Side-chain changes in a minibinder against a MerR family protein

The target is a bacterial MerR regulatory family protein.

Target sequence: MQISELARRAGVSVHALRHYERLGLLVPLRQANGYRDYPETARREAVFIAMSRQLGFALREIAPRLARFRAGSLRVQDMAEALQQRATALQSQMDALEAQKQRVLDHRAWLLERSQKPTRTGSEAAGTPSARNAAAWPRPRPSGAEQQADCIQPRKPR

Starting binder sequence: MSDKGKQTAIKMAIFVMVIAISVAEGKKRKAKTEEEKRRNEREMEKLEKLFESWVREAERKFGKSKDPKVKNGLRIMRELLEEFRRLRRE

Predicted structure:
Amino acid sequence: MQISELARRAGVSVHALRHYERLGLLVPLRQANGYRDYPETARREAVFIAMSRQLGFALREIAPRLARFRAGSLRVQDMAEALQQRATALQSQMDALEAQKQRVLDHRAWLLERSQKPTRTGSEAAGTPSARNAAAWPRPRPSGAEQQADCIQPRKPR
Amino acid sequence: MSDKGKQTAIKMAIFVMVIAISVAEGKKRKAKTEEEKRRNEREMEKLEKLFESWVREAERKFGKSKDPKVKNGLRIMRELLEEFRRLRRE
């Protein structure tokens, strides 16, 4: 099938399919006629790659699983374990973000306290917490790139 | 259920379907004995009935949705069921 038909059948964009092809994750059939032609099995492969990316798997994690998927040797238990590891990684990221949020709130509280101190207390040398507690000013702008954050994270139901 | 929630449920079903079809195809390709072939046929029959049930339930729950992504997802589920039926006939 042509790439546009594959995109329709897999529910992924032509742009994403070209990206997977450039990365060697999708391999077209021989181009004896000069066209990109894909086998019927490419549909399931395209779905597998796209869904794995939506779940937050890195491409280096997808490639070996895709090889097992093609061979029919990918087991449901292997995917369940991979998904559990993803969920655990996301929980760790959530915990880190919570800690960062608390540090931001602490910095805010420190700033508000300094703004309330009378100017007459000018000998107050200890108004600043130790530099190690308040040293890092959070960077004000995140990177301009947004995440493709519509990843599905199913609970392990087994 | 929101359109986003419907999209998510359908995508997860599709993901499970493609994995299960790949496993079934691999087992069919690797079977050498008549006992293995008969066991695989029984397993594929149960799997087809399960997919039919999932397609029926998804159509019942989401079939009236006007969201193009939901409609496309339901179509893909039907097409995967037909692909599995073809696999069984070969």

All structures here are computer models, and every effect on binding was predicted from them rather than measured.

The first trial made two changes to the starting binder, the initial reference: I21D and I76L. Binder Ile21 had rested against target Arg44, and binder Ile76 against target Arg9. Predicted binding was reduced. The aspartate formed a salt bridge with Arg44, but binder Val18 lost that residue, and the leucine only grazed the target. Lost packing may have outweighed the new charge pair.

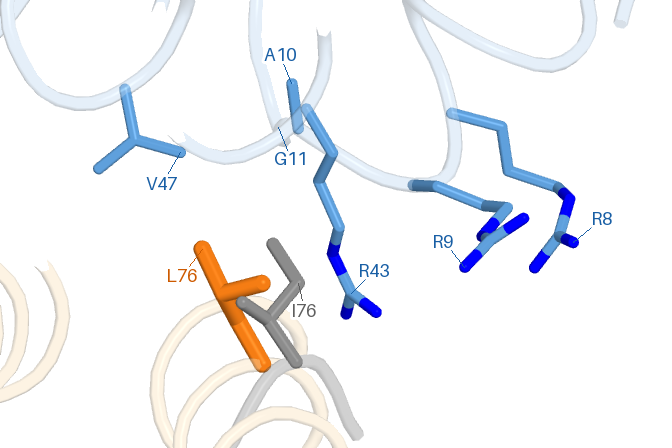
I76L near target Arg9, Ala10, Arg43 and Val47, with the old side chain gray, the new one orange and target residues blue. The close-ups each come from a single predicted structure, whose polar contacts are dashed; a bond that most other predictions lack is treated as absent in the text.

Trial 2 introduced I19L in the binder's first helix, where isoleucine touched target Phe48 and Met79. The change was predicted to boost binding, and this design became the reference. Leucine kept both contacts and added target Phe69, Leu74 and Val76. Binder Val23 also reached target Arg75, and binder Lys30 hydrogen-bonded to the backbone of target Ala71. Branching farther from the backbone probably let leucine fit this hydrophobic patch better.

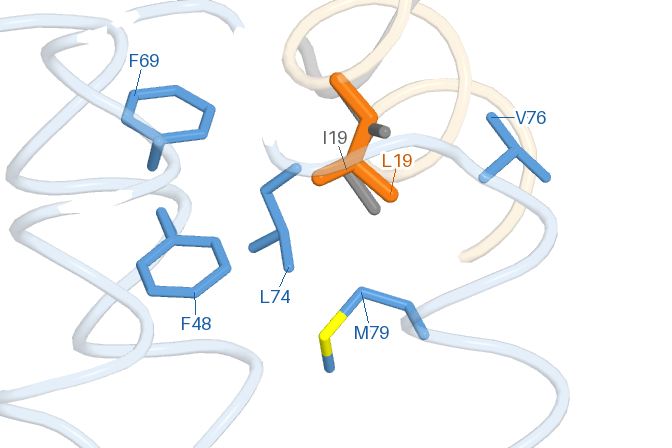
I19L among target Phe48, Phe69, Leu74, Val76 and Met79.

Trial 3 paired L19H, in that patch, with R29S, replacing an arginine bonded to the backbone of target Ala71. The pair was predicted to diminish binding. Histidine hydrogen-bonded to the backbone of target Leu74 but lost Phe48, Phe69 and Val76, while serine made no lasting contact. Either a polar ring among hydrophobic neighbors or the missing arginine could have been responsible.

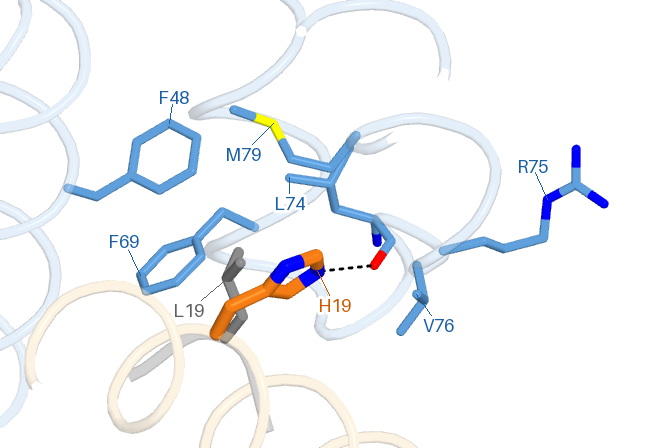
L19H with target Phe48, Leu74 and Met79.

In trial 4, L19M replaced the same leucine in the hydrophobic patch. By the model, this variant was less likely to bind. Methionine retained the contacts except target Leu74, and binder Lys30 lost its hydrogen bond. The flexible, unbranched chain perhaps filled the space less snugly.

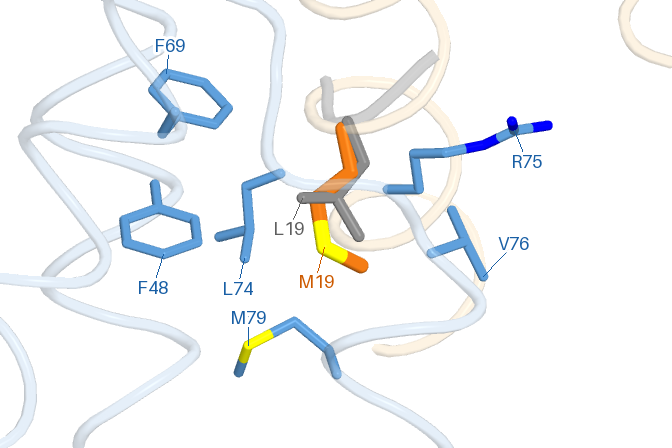
L19M with target Phe48, Phe69, Leu74 and Val76.

Trial 5 tested E79T in the binder's third helix, where glutamate formed salt bridges with target Arg8 and Arg43. Predicted binding was greatly reduced. The binder could not be placed reliably, so its new contacts were unknown. A short, neutral threonine presumably could not substitute for an acid between two arginines.

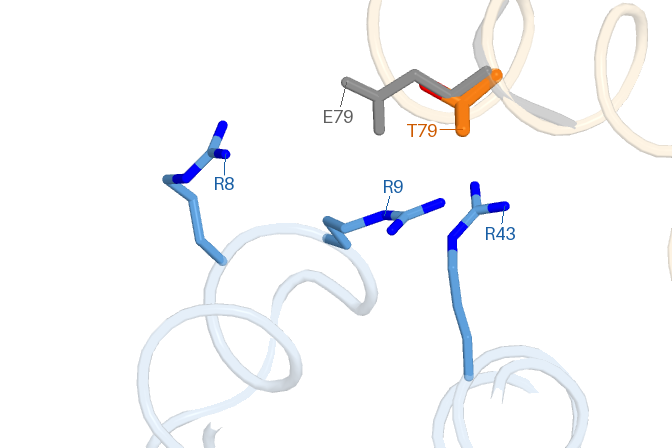
E79T near target Arg8, Arg9 and Arg43.

Trial 6 made L19F, exchanging the leucine that reached from target Phe48 to Leu74. This was predicted to diminish binding sharply. The ring touched target Leu74, Arg75, Val76 and Met79 but neither Phe48 nor Phe69, and binder Val23, Lys30 and Glu79 each lost an interaction. Phenylalanine was probably too bulky to sit where leucine had.

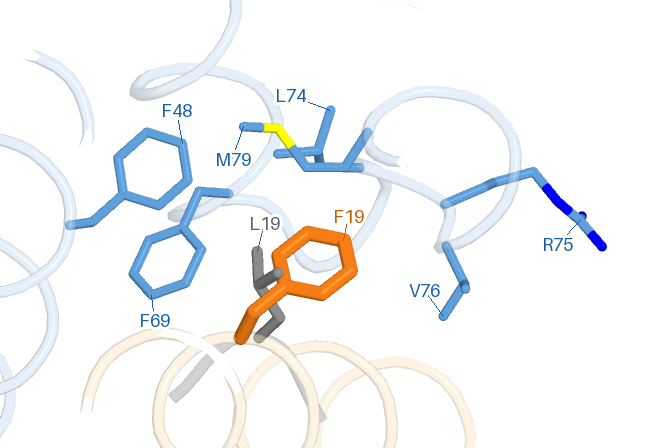
L19F with target Phe48, Phe69, Leu74 and Arg75.

Trial 7 combined S22Y and K30M. The serine had touched target Phe69 and hydrogen-bonded to its backbone, and the lysine had bonded to target Ala71. The model rated the variant far less likely to bind. Tyrosine met target Phe69, Gly72 and Leu74, but binder Val18, Leu19 and Val23 each lost a contact, and methionine found no steady partner. The large ring may have displaced its neighbors, although neither change was tested alone.

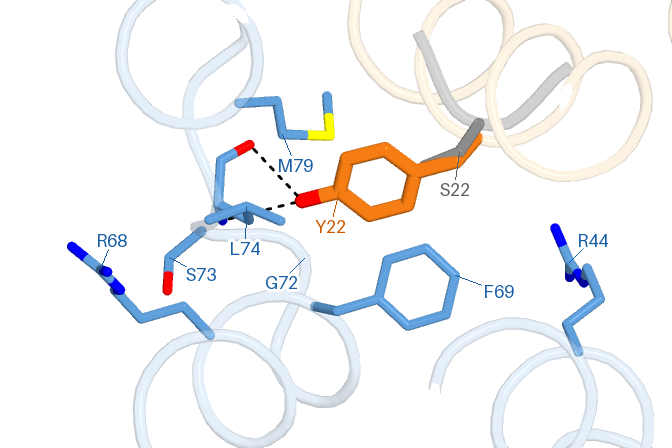
S22Y near target Phe69, Gly72 and Leu74, with the old binder overlaid on the new pose.

In trial 8, E83P replaced a third-helix glutamate that paired with target Arg43 and Arg44. Predicted binding was much reduced. Proline merely brushed those arginines, and binder Val23 and Lys30 lost their contacts. Besides removing the charge, proline likely strained the helix, since it cannot donate a backbone hydrogen bond.

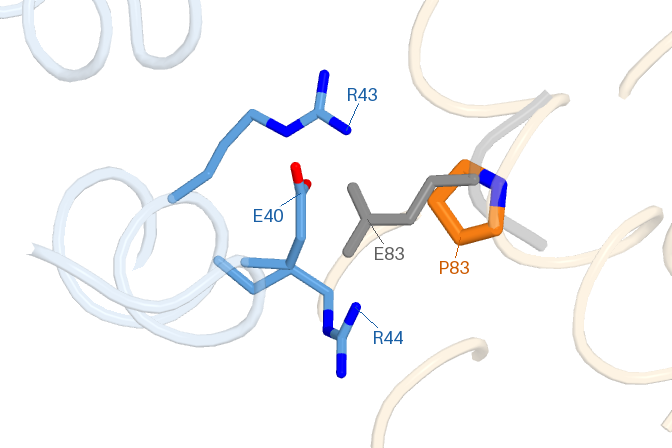
E83P beside target Glu40, Arg43 and Arg44.

Trial 9 tested R86H. The binder's arginine formed a salt bridge with target Glu40 but also lay near the positive charge of target Arg9. Predicted binding was essentially unchanged, and the reference stayed. Histidine made no persistent contact, so losing an attraction and a repulsion together may have balanced out.

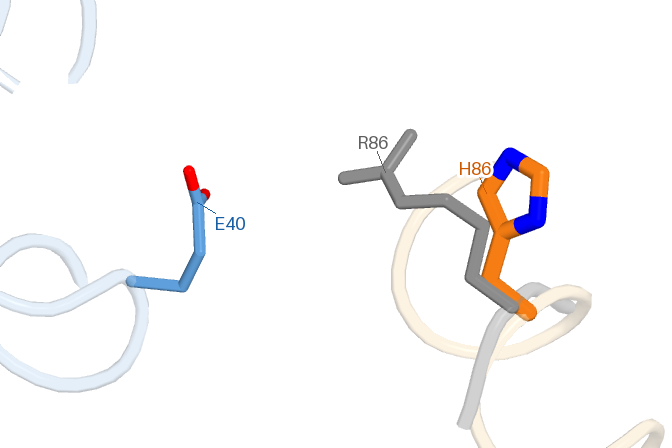
R86H near target Glu40.

Trial 10 brought together V23Y and N72Q. The valine had touched target Arg75, while the asparagine had no regular partner. Predicted binding was improved, and both changes entered the reference. Tyrosine lay against target loop residues Ser73 and Arg75, and glutamine skimmed target Arg8 and Gly11. Binder Ser22 switched its hydrogen bond to target Arg44, while binder Leu19 and Glu79 let go of target Leu74 and Arg8, respectively. Broader coverage of the loop plausibly helped, but the credit belongs to the pair.

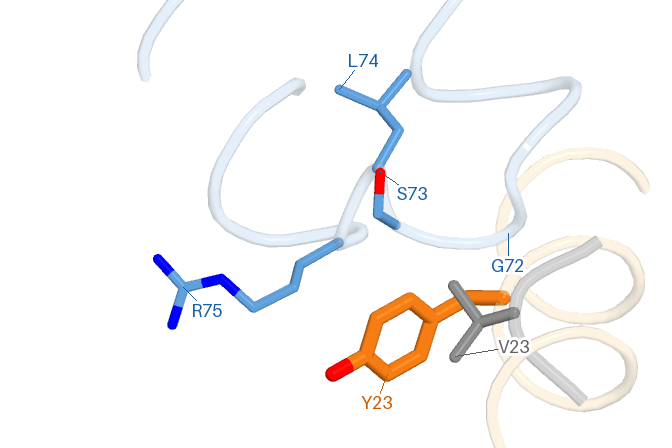
V23Y alongside target Gly72, Ser73, Leu74 and Arg75.

Trial 11 made K30R, at the lysine bonded to the backbone of target Ala71. This left predicted binding about the same, and it was not kept. Arginine bonded to the backbone of both target Ala71 and Gly72. The extra bond perhaps gained little over bonding with water.

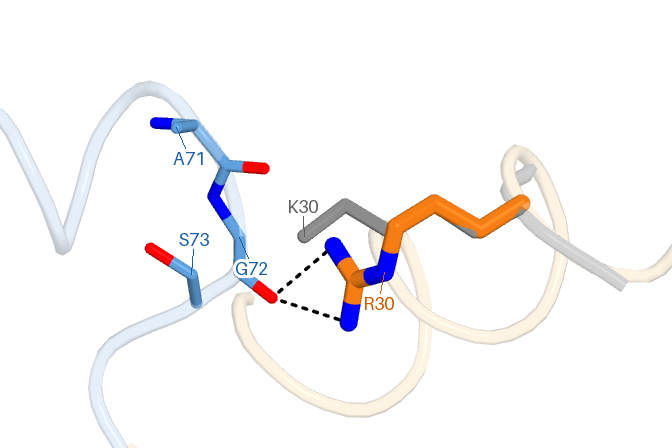
K30R beside target Ala71, Gly72 and Ser73.

Trial 12 joined F15K with S22E. The phenylalanine had nestled against target Phe48, Met51 and Met79, and the serine had contacted target Arg44 and Phe69. Together they were predicted to diminish binding severely. No dependable arrangement of the complex emerged. Burying charges against hydrophobic residues is costly, which may explain the result at either position.

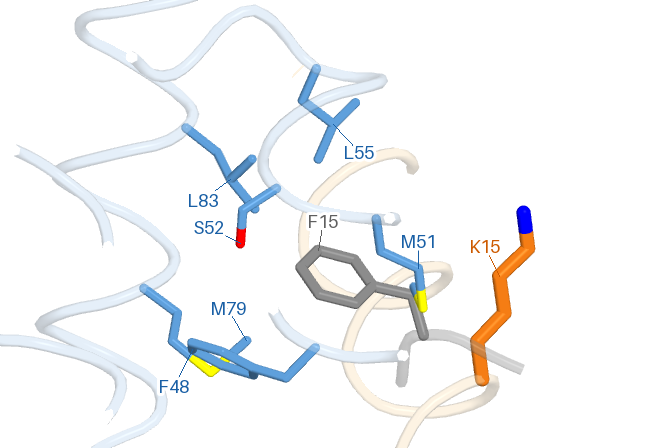
F15K among target Phe48, Met51, Leu55 and Met79.

Trial 13 applied I76Q and E83L, where isoleucine touched target Arg9 and glutamate paired with target Arg44. By the model, binding became far less likely. Glutamine hydrogen-bonded to the backbone of target Arg9 and Ala10, while leucine leaned on Arg44, which also lost its bond to binder Ser22. As with E83P, losing the acid was a plausible cause, though it was not isolated here.

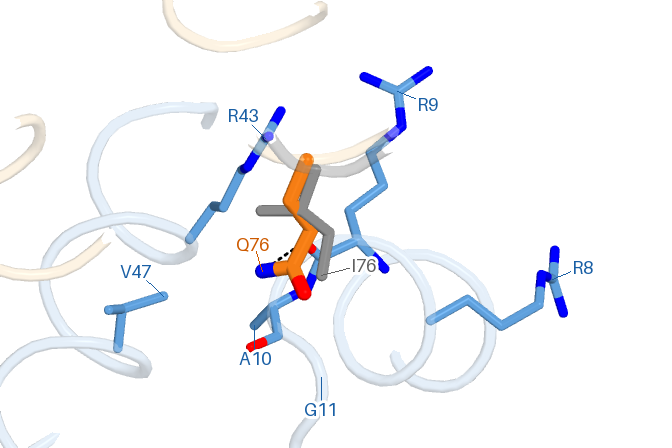
I76Q near target Arg9, Ala10 and Arg43.

In trial 14, E45K and A58K altered second-helix positions with no stable target contact. Predicted binding was little changed, and neither was retained. The lysines also found no partner, suggesting that their added charge lay too far away to matter.

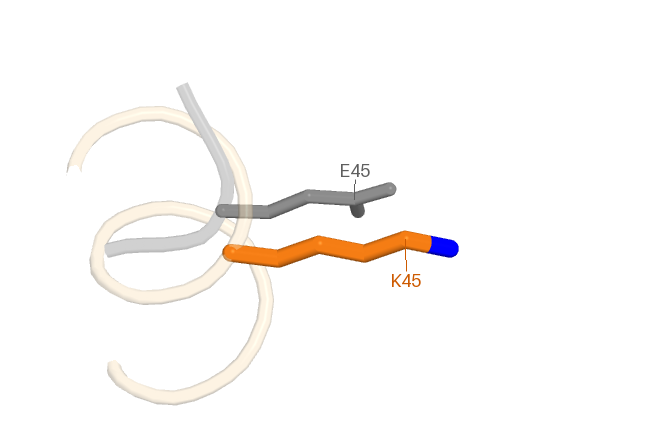
E45K, with no target residue close enough to draw.

Trial 15 tested E36D, at another second-helix residue outside the interface. The variant was about as likely to bind, by the model, and was set aside. Aspartate likewise stayed clear of the target, so shortening the side chain probably disturbed nothing.

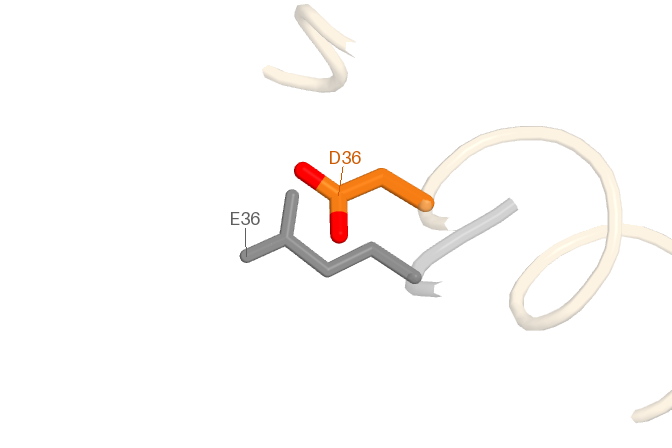
E36D, with no target residue nearby.

Trial 16 coupled M12E with E35A, replacing residues that did not consistently touch the target. Predicted binding held roughly level, so the reference remained. Neither new side chain engaged the target, which likely explained the tolerance.

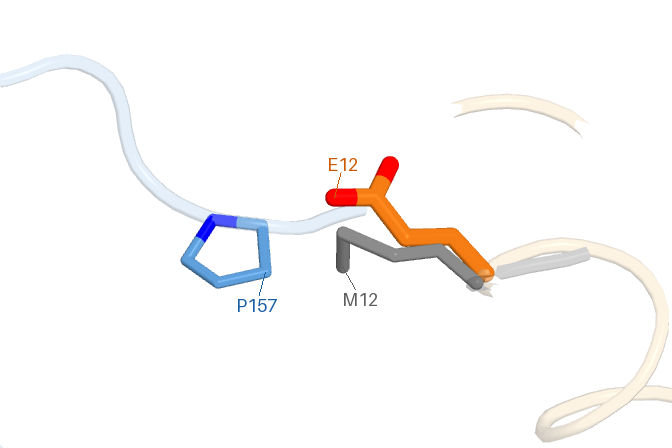
M12E with target Pro157.

Trial 17 introduced T8W at a first-helix threonine lacking a steady target partner. Predicted binding was effectively unchanged, and the change was dropped. Tryptophan reached target Met51, Gln54 and Leu55, and binder Phe15 also met that leucine. The contacts do not explain why this added packing brought no benefit.

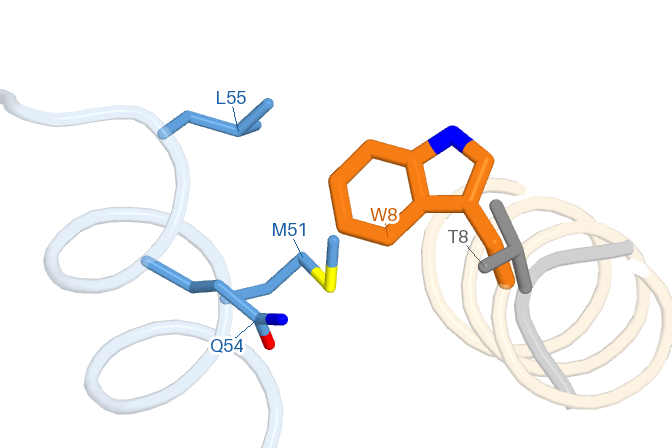
T8W beside target Met51, Gln54 and Leu55.

Trial 18 combined K11L and Y23Q. The lysine had lightly touched target Met51 and Gln54, and the tyrosine had covered target Ser73 and Arg75. The combination was predicted to diminish binding. Leucine settled against Met51, glutamine held only Arg75, and binder Lys30 lost its hydrogen bond as nearby contacts rearranged. Alongside trial 10, this suggested that the tyrosine ring was useful, although both trials involved a second change.

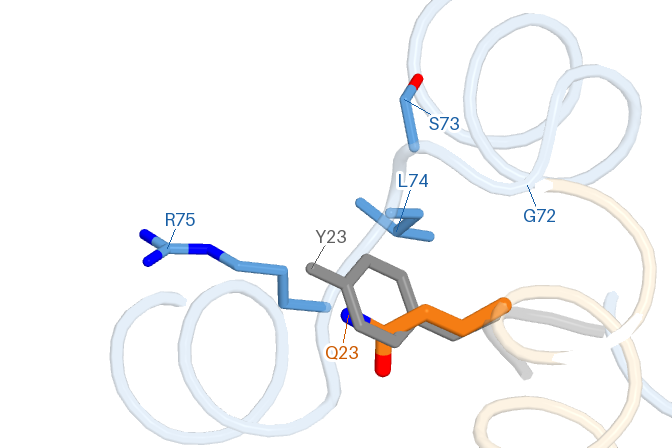
Y23Q next to target Ser73 and Arg75.

The best design was the reference from trial 10, carrying I19L, V23Y and N72Q. Its predicted binding was greatly improved over the start, and its interface was modelled with confidence.

Final binder sequence: MSDKGKQTAIKMAIFVMVLAISYAEGKKRKAKTEEEKRRNEREMEKLEKLFESWVREAERKFGKSKDPKVKQGLRIMRELLEEFRRLRRE

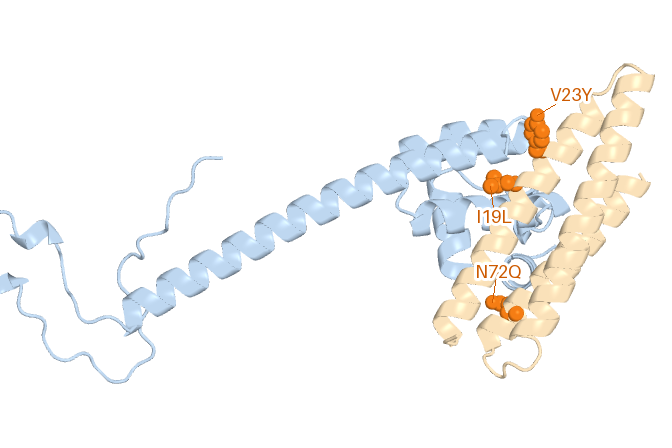
The final complex, with the target pale blue, the binder pale orange and side chains that differ from the start as orange spheres.

For this target, the predictions favor a first helix that sets binder Phe15, Val18 and Leu19 into the hydrophobic surface around target Phe48, Met51, Phe69 and Met79. Shape appears to matter at binder position 19, where leucine outperformed isoleucine, methionine and phenylalanine. Nearby, the favored binder has a small serine at 22, probably an aromatic ring at 23, and long hydrogen-bond donors at 29 and 30 for the backbone of target Ala71.

The predictions also favor acids facing the target's arginines, especially binder Glu79 and Glu83 opposite target Arg43 and Arg44. Binder Glu25 pairs with the latter too, but was never varied. The model argues against removing the third-helix acids, putting proline in that helix, or forcing charged or oversized residues into the hydrophobic center. Changes away from the interface, and extra contacts from binder positions 8 and 30, offered no clear predicted gain.